Side-chain substitutions in a nanobody against glutathione S-transferase

The target is a glutathione S-transferase from Mycobacteriales: MDAPDTAIPNAHKLVHMCTRDEWDRARAAGDRRPESLEAEGFVHLSAPRQVHLPANRLFSGRDDVVLLWLDPELLGAPVKWEPGVPSDPESMRFPHLYGPLPTRAVVSVSAYRPGPDGSYPELSE

The starting nanobody is: EVKLVESGGGLVQPGGSLRLSCAASGFTISNYLMGWYRQTPGKQRDLVADIAIRRFTFYGDSVKGRFTISRDNTKNTVYLQMNSLKPEDTAVYYCARLEYSSGLFTPYWGQGTQVTVSS

Predicted structure:
Amino acid sequence: MDAPDTAIPNAHKLVHMCTRDEWDRARAAGDRRPESLEAEGFVHLSAPRQVHLPANRLFSGRDDVVLLWLDPELLGAPVKWEPGVPSDPESMRFPHLYGPLPTRAVVSVSAYRPGPDGSYPELSE
Amino acid sequence: EVKLVESGGGLVQPGGSLRLSCAASGFTISNYLMGWYRQTPGKQRDLVADIAIRRFTFYGDSVKGRFTISRDNTKNTVYLQMNSLKPEDTAVYYCARLEYSSGLFTPYWGQGTQVTVSS
């Protein structure tokens, strides 16, 4: 895990979940282009306070998940706060990046593992 | 062959209850995010509820507190208990197996069961 960037408070950063292998490929390529970019037009992001929700919903049972901590000013494409998918409720909104995720926006990488009860923990401030 | 069969729909009065069942075959539900969606004519399918591989559940705004999703892994079946039904709950209800891979969320749909709430 790289040394954290302390110039921007965590509450002001965004996060992206992926596997360690996906991060390794993105780092080599200079950006991350998940299938959602082609199929939906955007990359799924989260605020740190909400990332446990998609983690528990979608990443249950994994031990290879990493968080990419992002400087929003370096993303280089619009970010829109929308339901995760159109069928999800309007009250539950997540940031969507309408472009590829550039690796230069990644200020640190941390492992994200379930706790003893198998649930991904809320990230504390 | 993956197959999802919904049952338990029907006509019910406002304030009534129904329990929908989704029997799955061709795969093991304990390995997947499973859900219930609903659709009225001319509209897209909306999330009613889903249940993750573990205990985590997620509900649409209009049903939270009234509907409960659950599963029985030994019967390979997902349930939707619907209480305090309202006319606006009238829709075709679809069971779905939900898969997330490479950043993309992909549903596999059942054939649906009609729920009609009529005064």

The site includes two helical regions of the target, one bearing N56, R57 and L58, the other E35, A39 and E40, together with loop residues such as S60, P86 to M92, and G118. The binder's CDR2 loop gathers around target R57, its CDR3 loop reaches target L58 and E35, and its framework meets the target loop containing S87. Numbering is sequential along each chain. All structures and outcomes here come from computation, and none has been measured. Each variant is compared with the parent sequence, the best design up to that point.

Were the binder to take on N31->G/R54->N, predicted binding would improve greatly. In CDR2, R54 rests against target G118, whereas the shorter asparagine hydrogen-bonds to target N56, S60 and the backbone of G118. Position 31, in CDR1, makes no lasting contact in either form, so the new bonds are the likelier cause, although neither substitution is tested alone. Both enter the parent sequence.

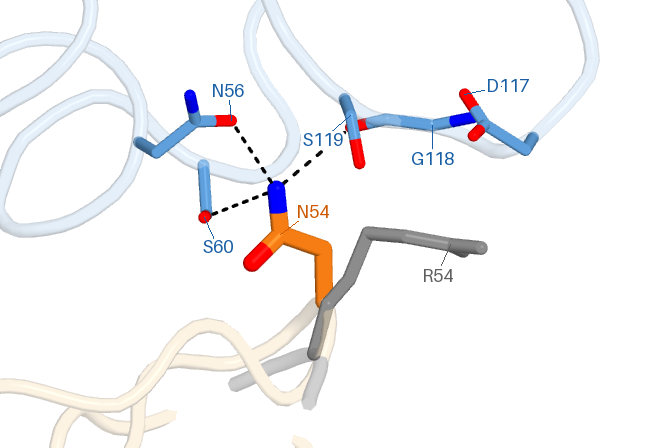
R54->N, with the old side chain gray, the new one orange, and target residues including N56, S60 and G118 blue. Here and below, any dashes link polar atoms that lie close in one sampled model; the discussion ignores those that don't recur across predictions.

Judged against this parent, the F58->L/Y100->S/F105->E variant has a far looser predicted hold. The parent's F58, in CDR2, lies against target R57, P89 and M92, while Y100 and F105, in CDR3, cover target L58. The variant cannot be placed reliably, plausibly because so much nonpolar surface is removed, and it is discarded.

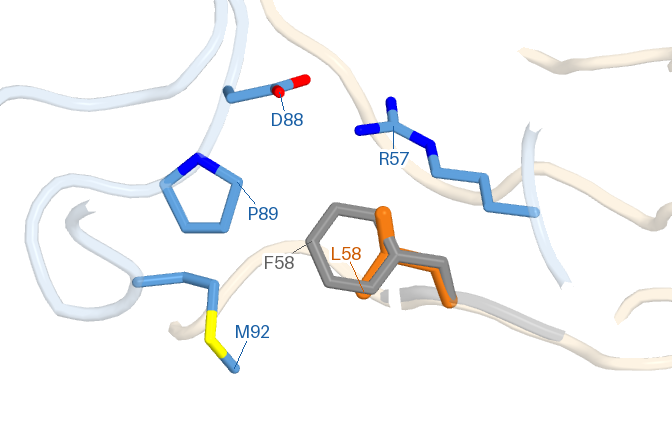
F58->L, laid onto the parent's pose, near target R57, P89 and M92.

The S102->G variant is predicted to bind about as strongly as the parent. This CDR3 residue gives up its side-chain contacts with target E35 but retains the hydrogen bond between their backbones. The serine hydroxyl therefore seems dispensable, but with nothing gained, S102 stays.

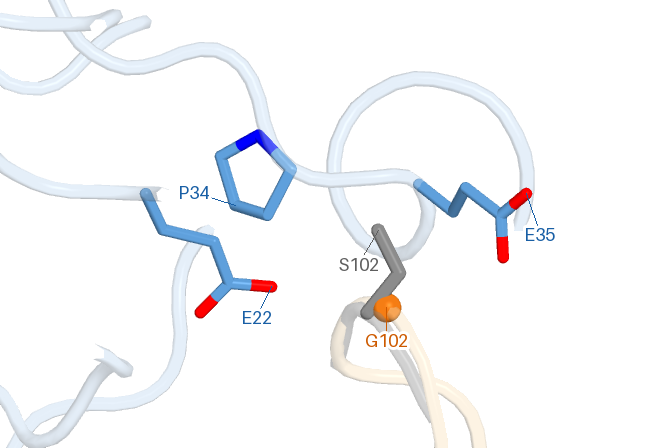
S102->G beside target E22, P34 and E35.

With I53->N/S102->T, the expected result is a loss of binding. Threonine preserves much of serine's contact with target E35. In CDR2, however, N53 only grazes target S60, and binder N54 also loses contacts there. The disturbance around S60 may explain the loss, and the pair is dropped.

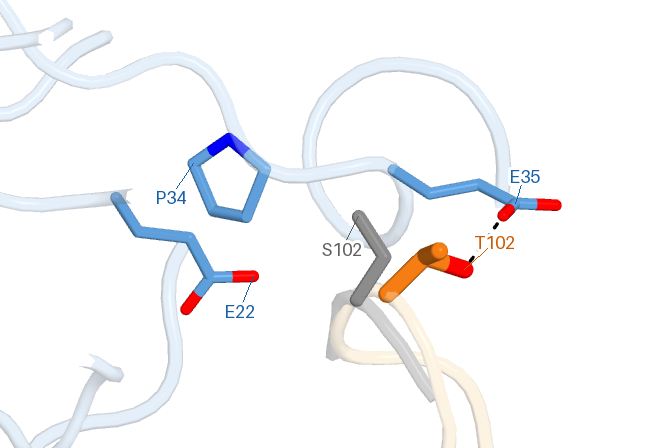
S102->T beside target E22, P34 and E35.

For N54->S/F56->G, the modelled hold is far looser than the parent's, and no dependable arrangement emerges. The substitutions remove the hydrogen-bonding amide at 54 and a ring that lies across target L53, N56 and R57. Glycine may also make CDR2 more flexible. Neither is kept.

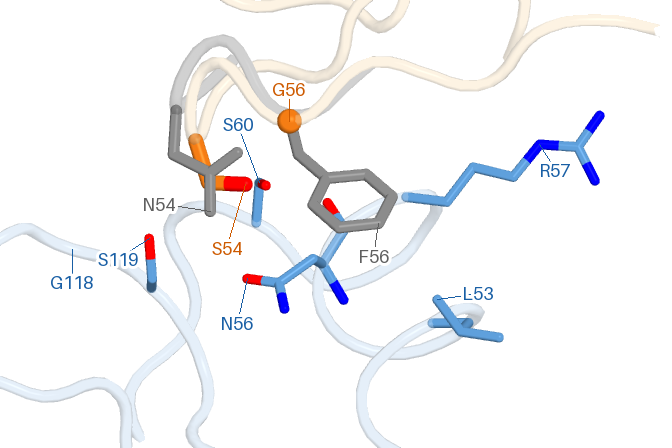
N54->S/F56->G, laid onto the parent's pose, near target L53, N56, R57 and S60.

The N54->Y variant is computed to bind much less strongly than the parent. Tyrosine still leans on target S60 but makes none of asparagine's hydrogen bonds, and binder A52 loses contact with target R57. This single substitution suggests that the spot suits a compact group able to both donate and accept hydrogen bonds. N54 stays.

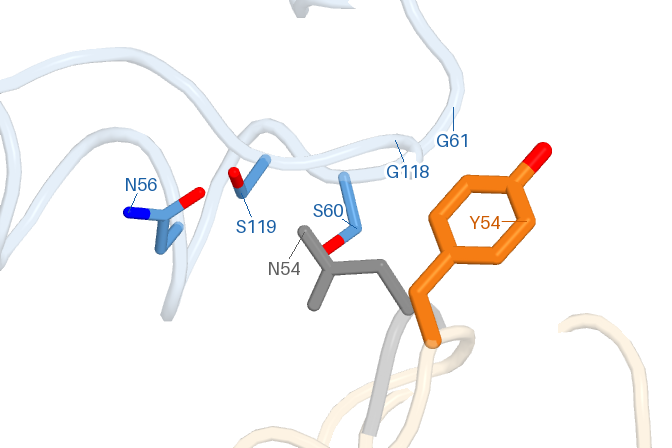
N54->Y among target N56, S60 and G118.

Were the binder to carry Y100->F, predicted binding would be essentially unchanged. Either ring sits against target L58 and F59, implying that the hydroxyl adds little on this nonpolar patch. The parent retains tyrosine.

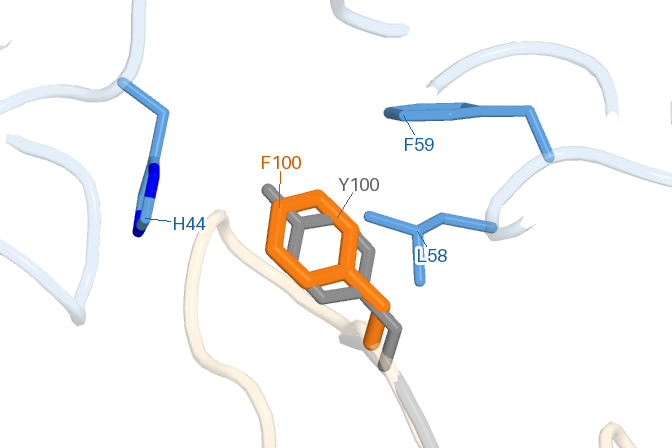
Y100->F with target H44, L58 and F59.

Compared with the parent, G103->H/F105->L has a predicted hold that is neither firmer nor looser. In CDR3, histidine replaces glycine's glancing contacts with hydrogen bonds to target R32 and the M17 backbone, and it meets target P34. Leucine, meanwhile, loses phenylalanine's close fit against target L58 and V85. A gain may offset a loss, or both may be small. Neither is carried forward.

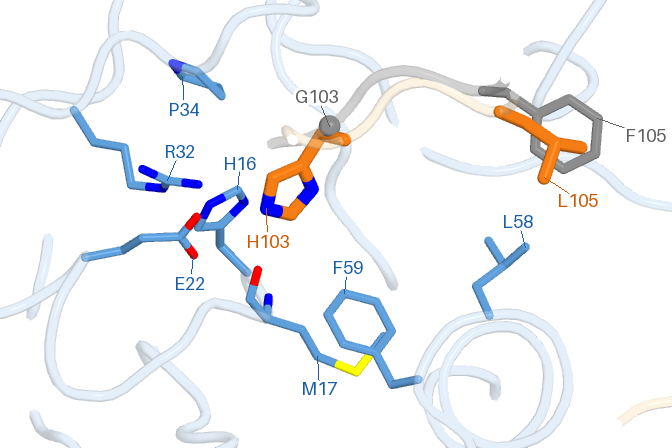
G103->H/F105->L near target M17, R32, P34 and L58.

The L33->V/A52->D variant is predicted to bind far more weakly, and its placement is uncertain. In the parent, L33 of CDR1 only brushes target R57 and L58, while A52 of CDR2 sits directly against R57. An acid might seem a natural partner for arginine, but binder D50 already forms that salt bridge, and another carboxylate may crowd or repel it. The valine's share is unknown, and both are rejected.

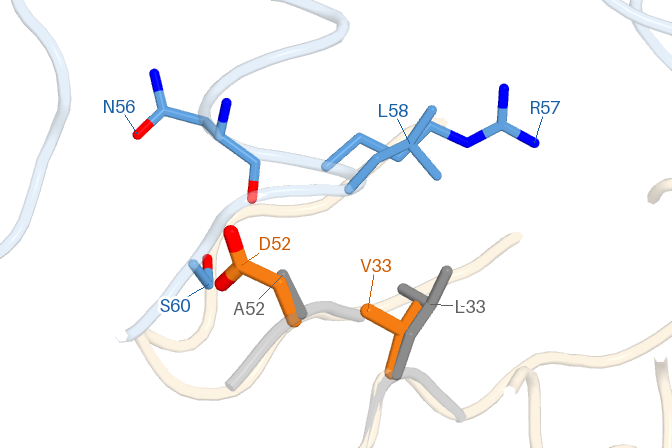
L33->V/A52->D, laid onto the parent's pose, near target N56, R57 and L58.

Introducing A52->L/I53->Q/N54->E would bring a large loss of predicted binding. These consecutive CDR2 residues normally fit against target R57, S60, N56 and G118. Added bulk at 52 and a charge at 54 could each spoil that fit, but there is no trustworthy structure to show how. The parent stands.

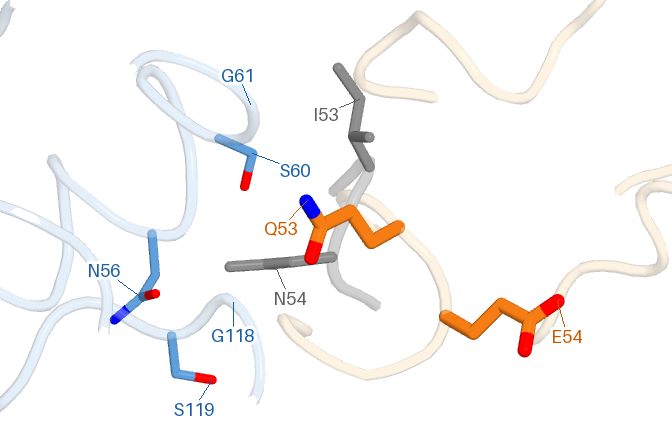
I53->Q/N54->E, laid onto the parent's pose, near target N56, S60 and G118.

Against the parent, the computed hold of D50->E/S101->F is looser. Glutamate keeps the salt bridge to target R57, but neither it nor binder A52 now nestles against that arginine, and binder F58 shifts from target P89 toward L53 and N56. Position 101, in CDR3, scarcely reaches target E35 either way. The longer acid may displace CDR2, and the pair is set aside.

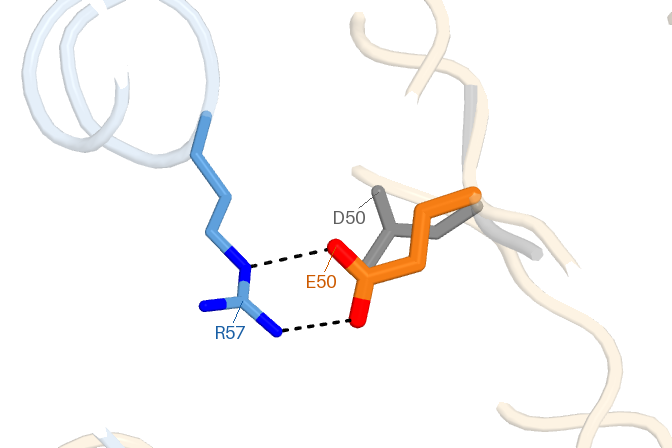
D50->E beside target R57.

The F56->L/F58->L/Y100->M variant is expected to bind far less strongly. Binder L56 no longer reaches target L53 or R57, and binder L58 loses target P89, although M100 maintains tyrosine's contacts. Binder N54 also loosens from target S60. Hydrophobic character alone is apparently insufficient across these positions, and the rings stay.

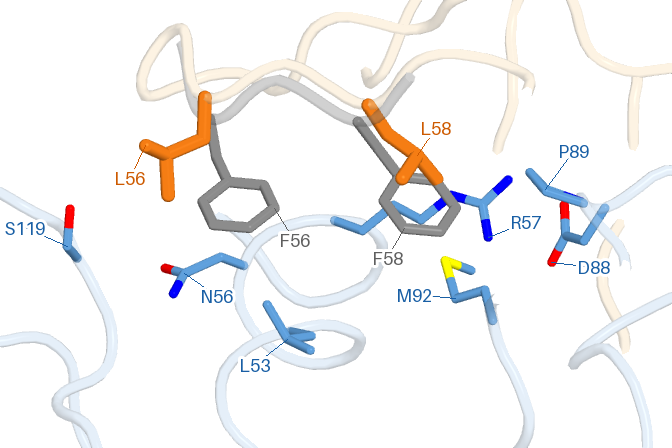
F56->L/F58->L near target L53, N56, R57, P89 and M92.

Were the binder to take on T106->R, predicted binding would improve. Threonine at this CDR3 position has no consistent partner, but the long, positive arginine forms a salt bridge with target E35. Binder S102 and L104 also gain contacts with target S36, suggesting that the bridge seats the loop more closely on the acidic helix. R106 joins the parent sequence.

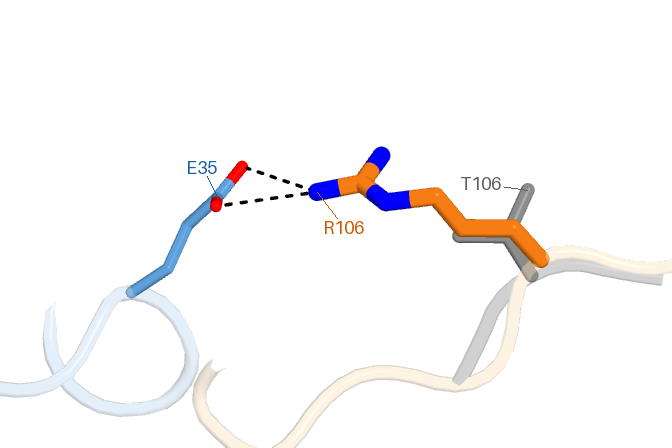
T106->R beside target E35.

Judged against the updated parent, F105->D has a far looser predicted hold, with no reliable bound arrangement. Phenylalanine lies on target L58 and V85, nonpolar residues that would probably offer a carboxylate nothing in return for shedding its water. The substitution is discarded.

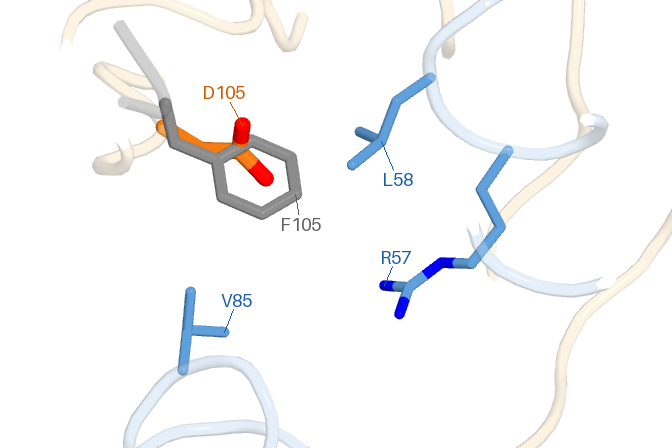
F105->D near target R57, L58 and V85.

The L104->Y variant is predicted to bind much less strongly than the parent. Tyrosine still meets target E35, A39 and E40, but not S36. Nearby in CDR3, backbone hydrogen bonds from S102 to target S36 and from G103 to target H44 disappear. The larger ring seems to push the loop out of position, so leucine remains.

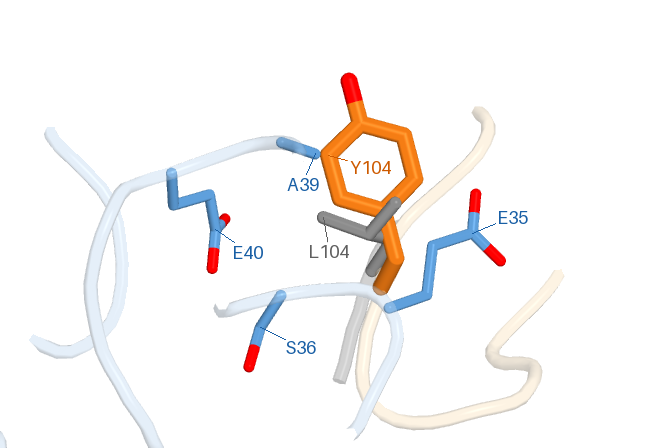
L104->Y against target E35, S36, A39 and E40.

With I53->D/F58->N/Y100->E, the modelled result is a large loss of binding. Each polar replacement only skims the surface its predecessor covered, around target S60, M92 and L58 respectively. Lost packing is a reasonable explanation, though it cannot be assigned to one position. None is retained.

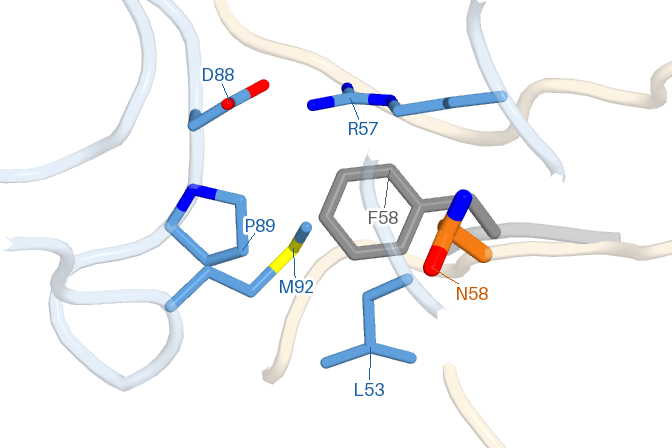
F58->N near target L53, R57, P89 and M92.

Relative to the parent, the predicted hold of F58->M/S102->D/F105->L is firmer. Flexible methionine preserves contact with target R57, P89 and M92. Aspartate keeps the backbone bonds at 102 and adds a salt bridge to target R32 and contact with P34, despite lying near the target's acidic E22 and E35. L105 makes only slight contact. The new bridge may outweigh these costs, but the substitutions are assessed, and adopted, together.

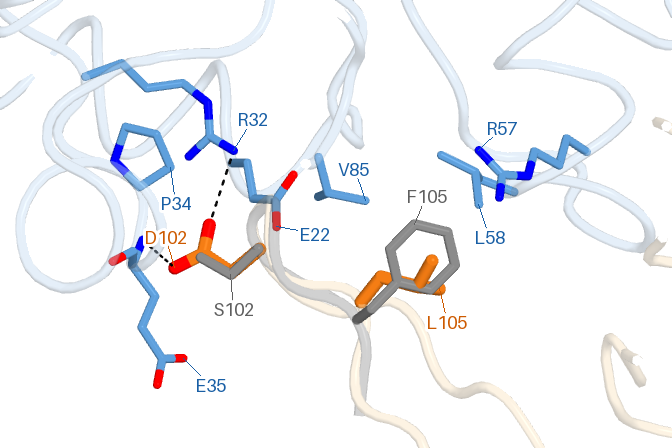
S102->D/F105->L near target R32, P34, E35 and L58.

The best design of the series carries N31->G/R54->N/F58->M/S102->D/F105->L/T106->R and is predicted to bind far better than the start, through a confidently modelled interface. Its sequence is: EVKLVESGGGLVQPGGSLRLSCAASGFTISGYLMGWYRQTPGKQRDLVADIAINRFTMYGDSVKGRFTISRDNTKNTVYLQMNSLKPEDTAVYYCARLEYSDGLLRPYWGQGTQVTVSS

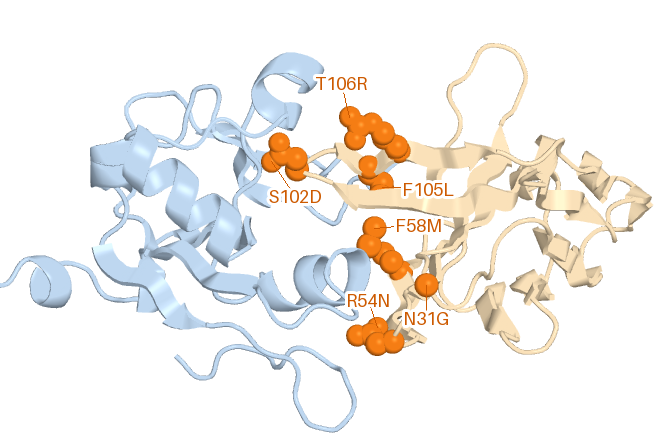
The whole final complex, with the target pale blue, the binder pale orange, and side chains that differ from the start as orange spheres.

Against this target, the predictions favor a closely fitted CDR2: a short acid at 50 and a small residue at 52 beside target R57, isoleucine at 53 against target S60, and asparagine at 54 for hydrogen bonding. They favor a ring at binder position 56, phenylalanine or methionine at 58, and tyrosine or phenylalanine at 100. Except at 54 and 100, these preferences rest only on combined substitutions.

Along the rest of CDR3, the predictions favor backbone pairing with target E35 and S36, leucine at 104, and complementary charges, with arginine at 106 facing target E35 and probably aspartate at 102 facing target R32. Binder position 105 appears to accept phenylalanine or leucine. The changes to avoid are tyrosine at 54 or 104, an acid at 105, added bulk or charge near binder D50, and the removal of several interface rings at once.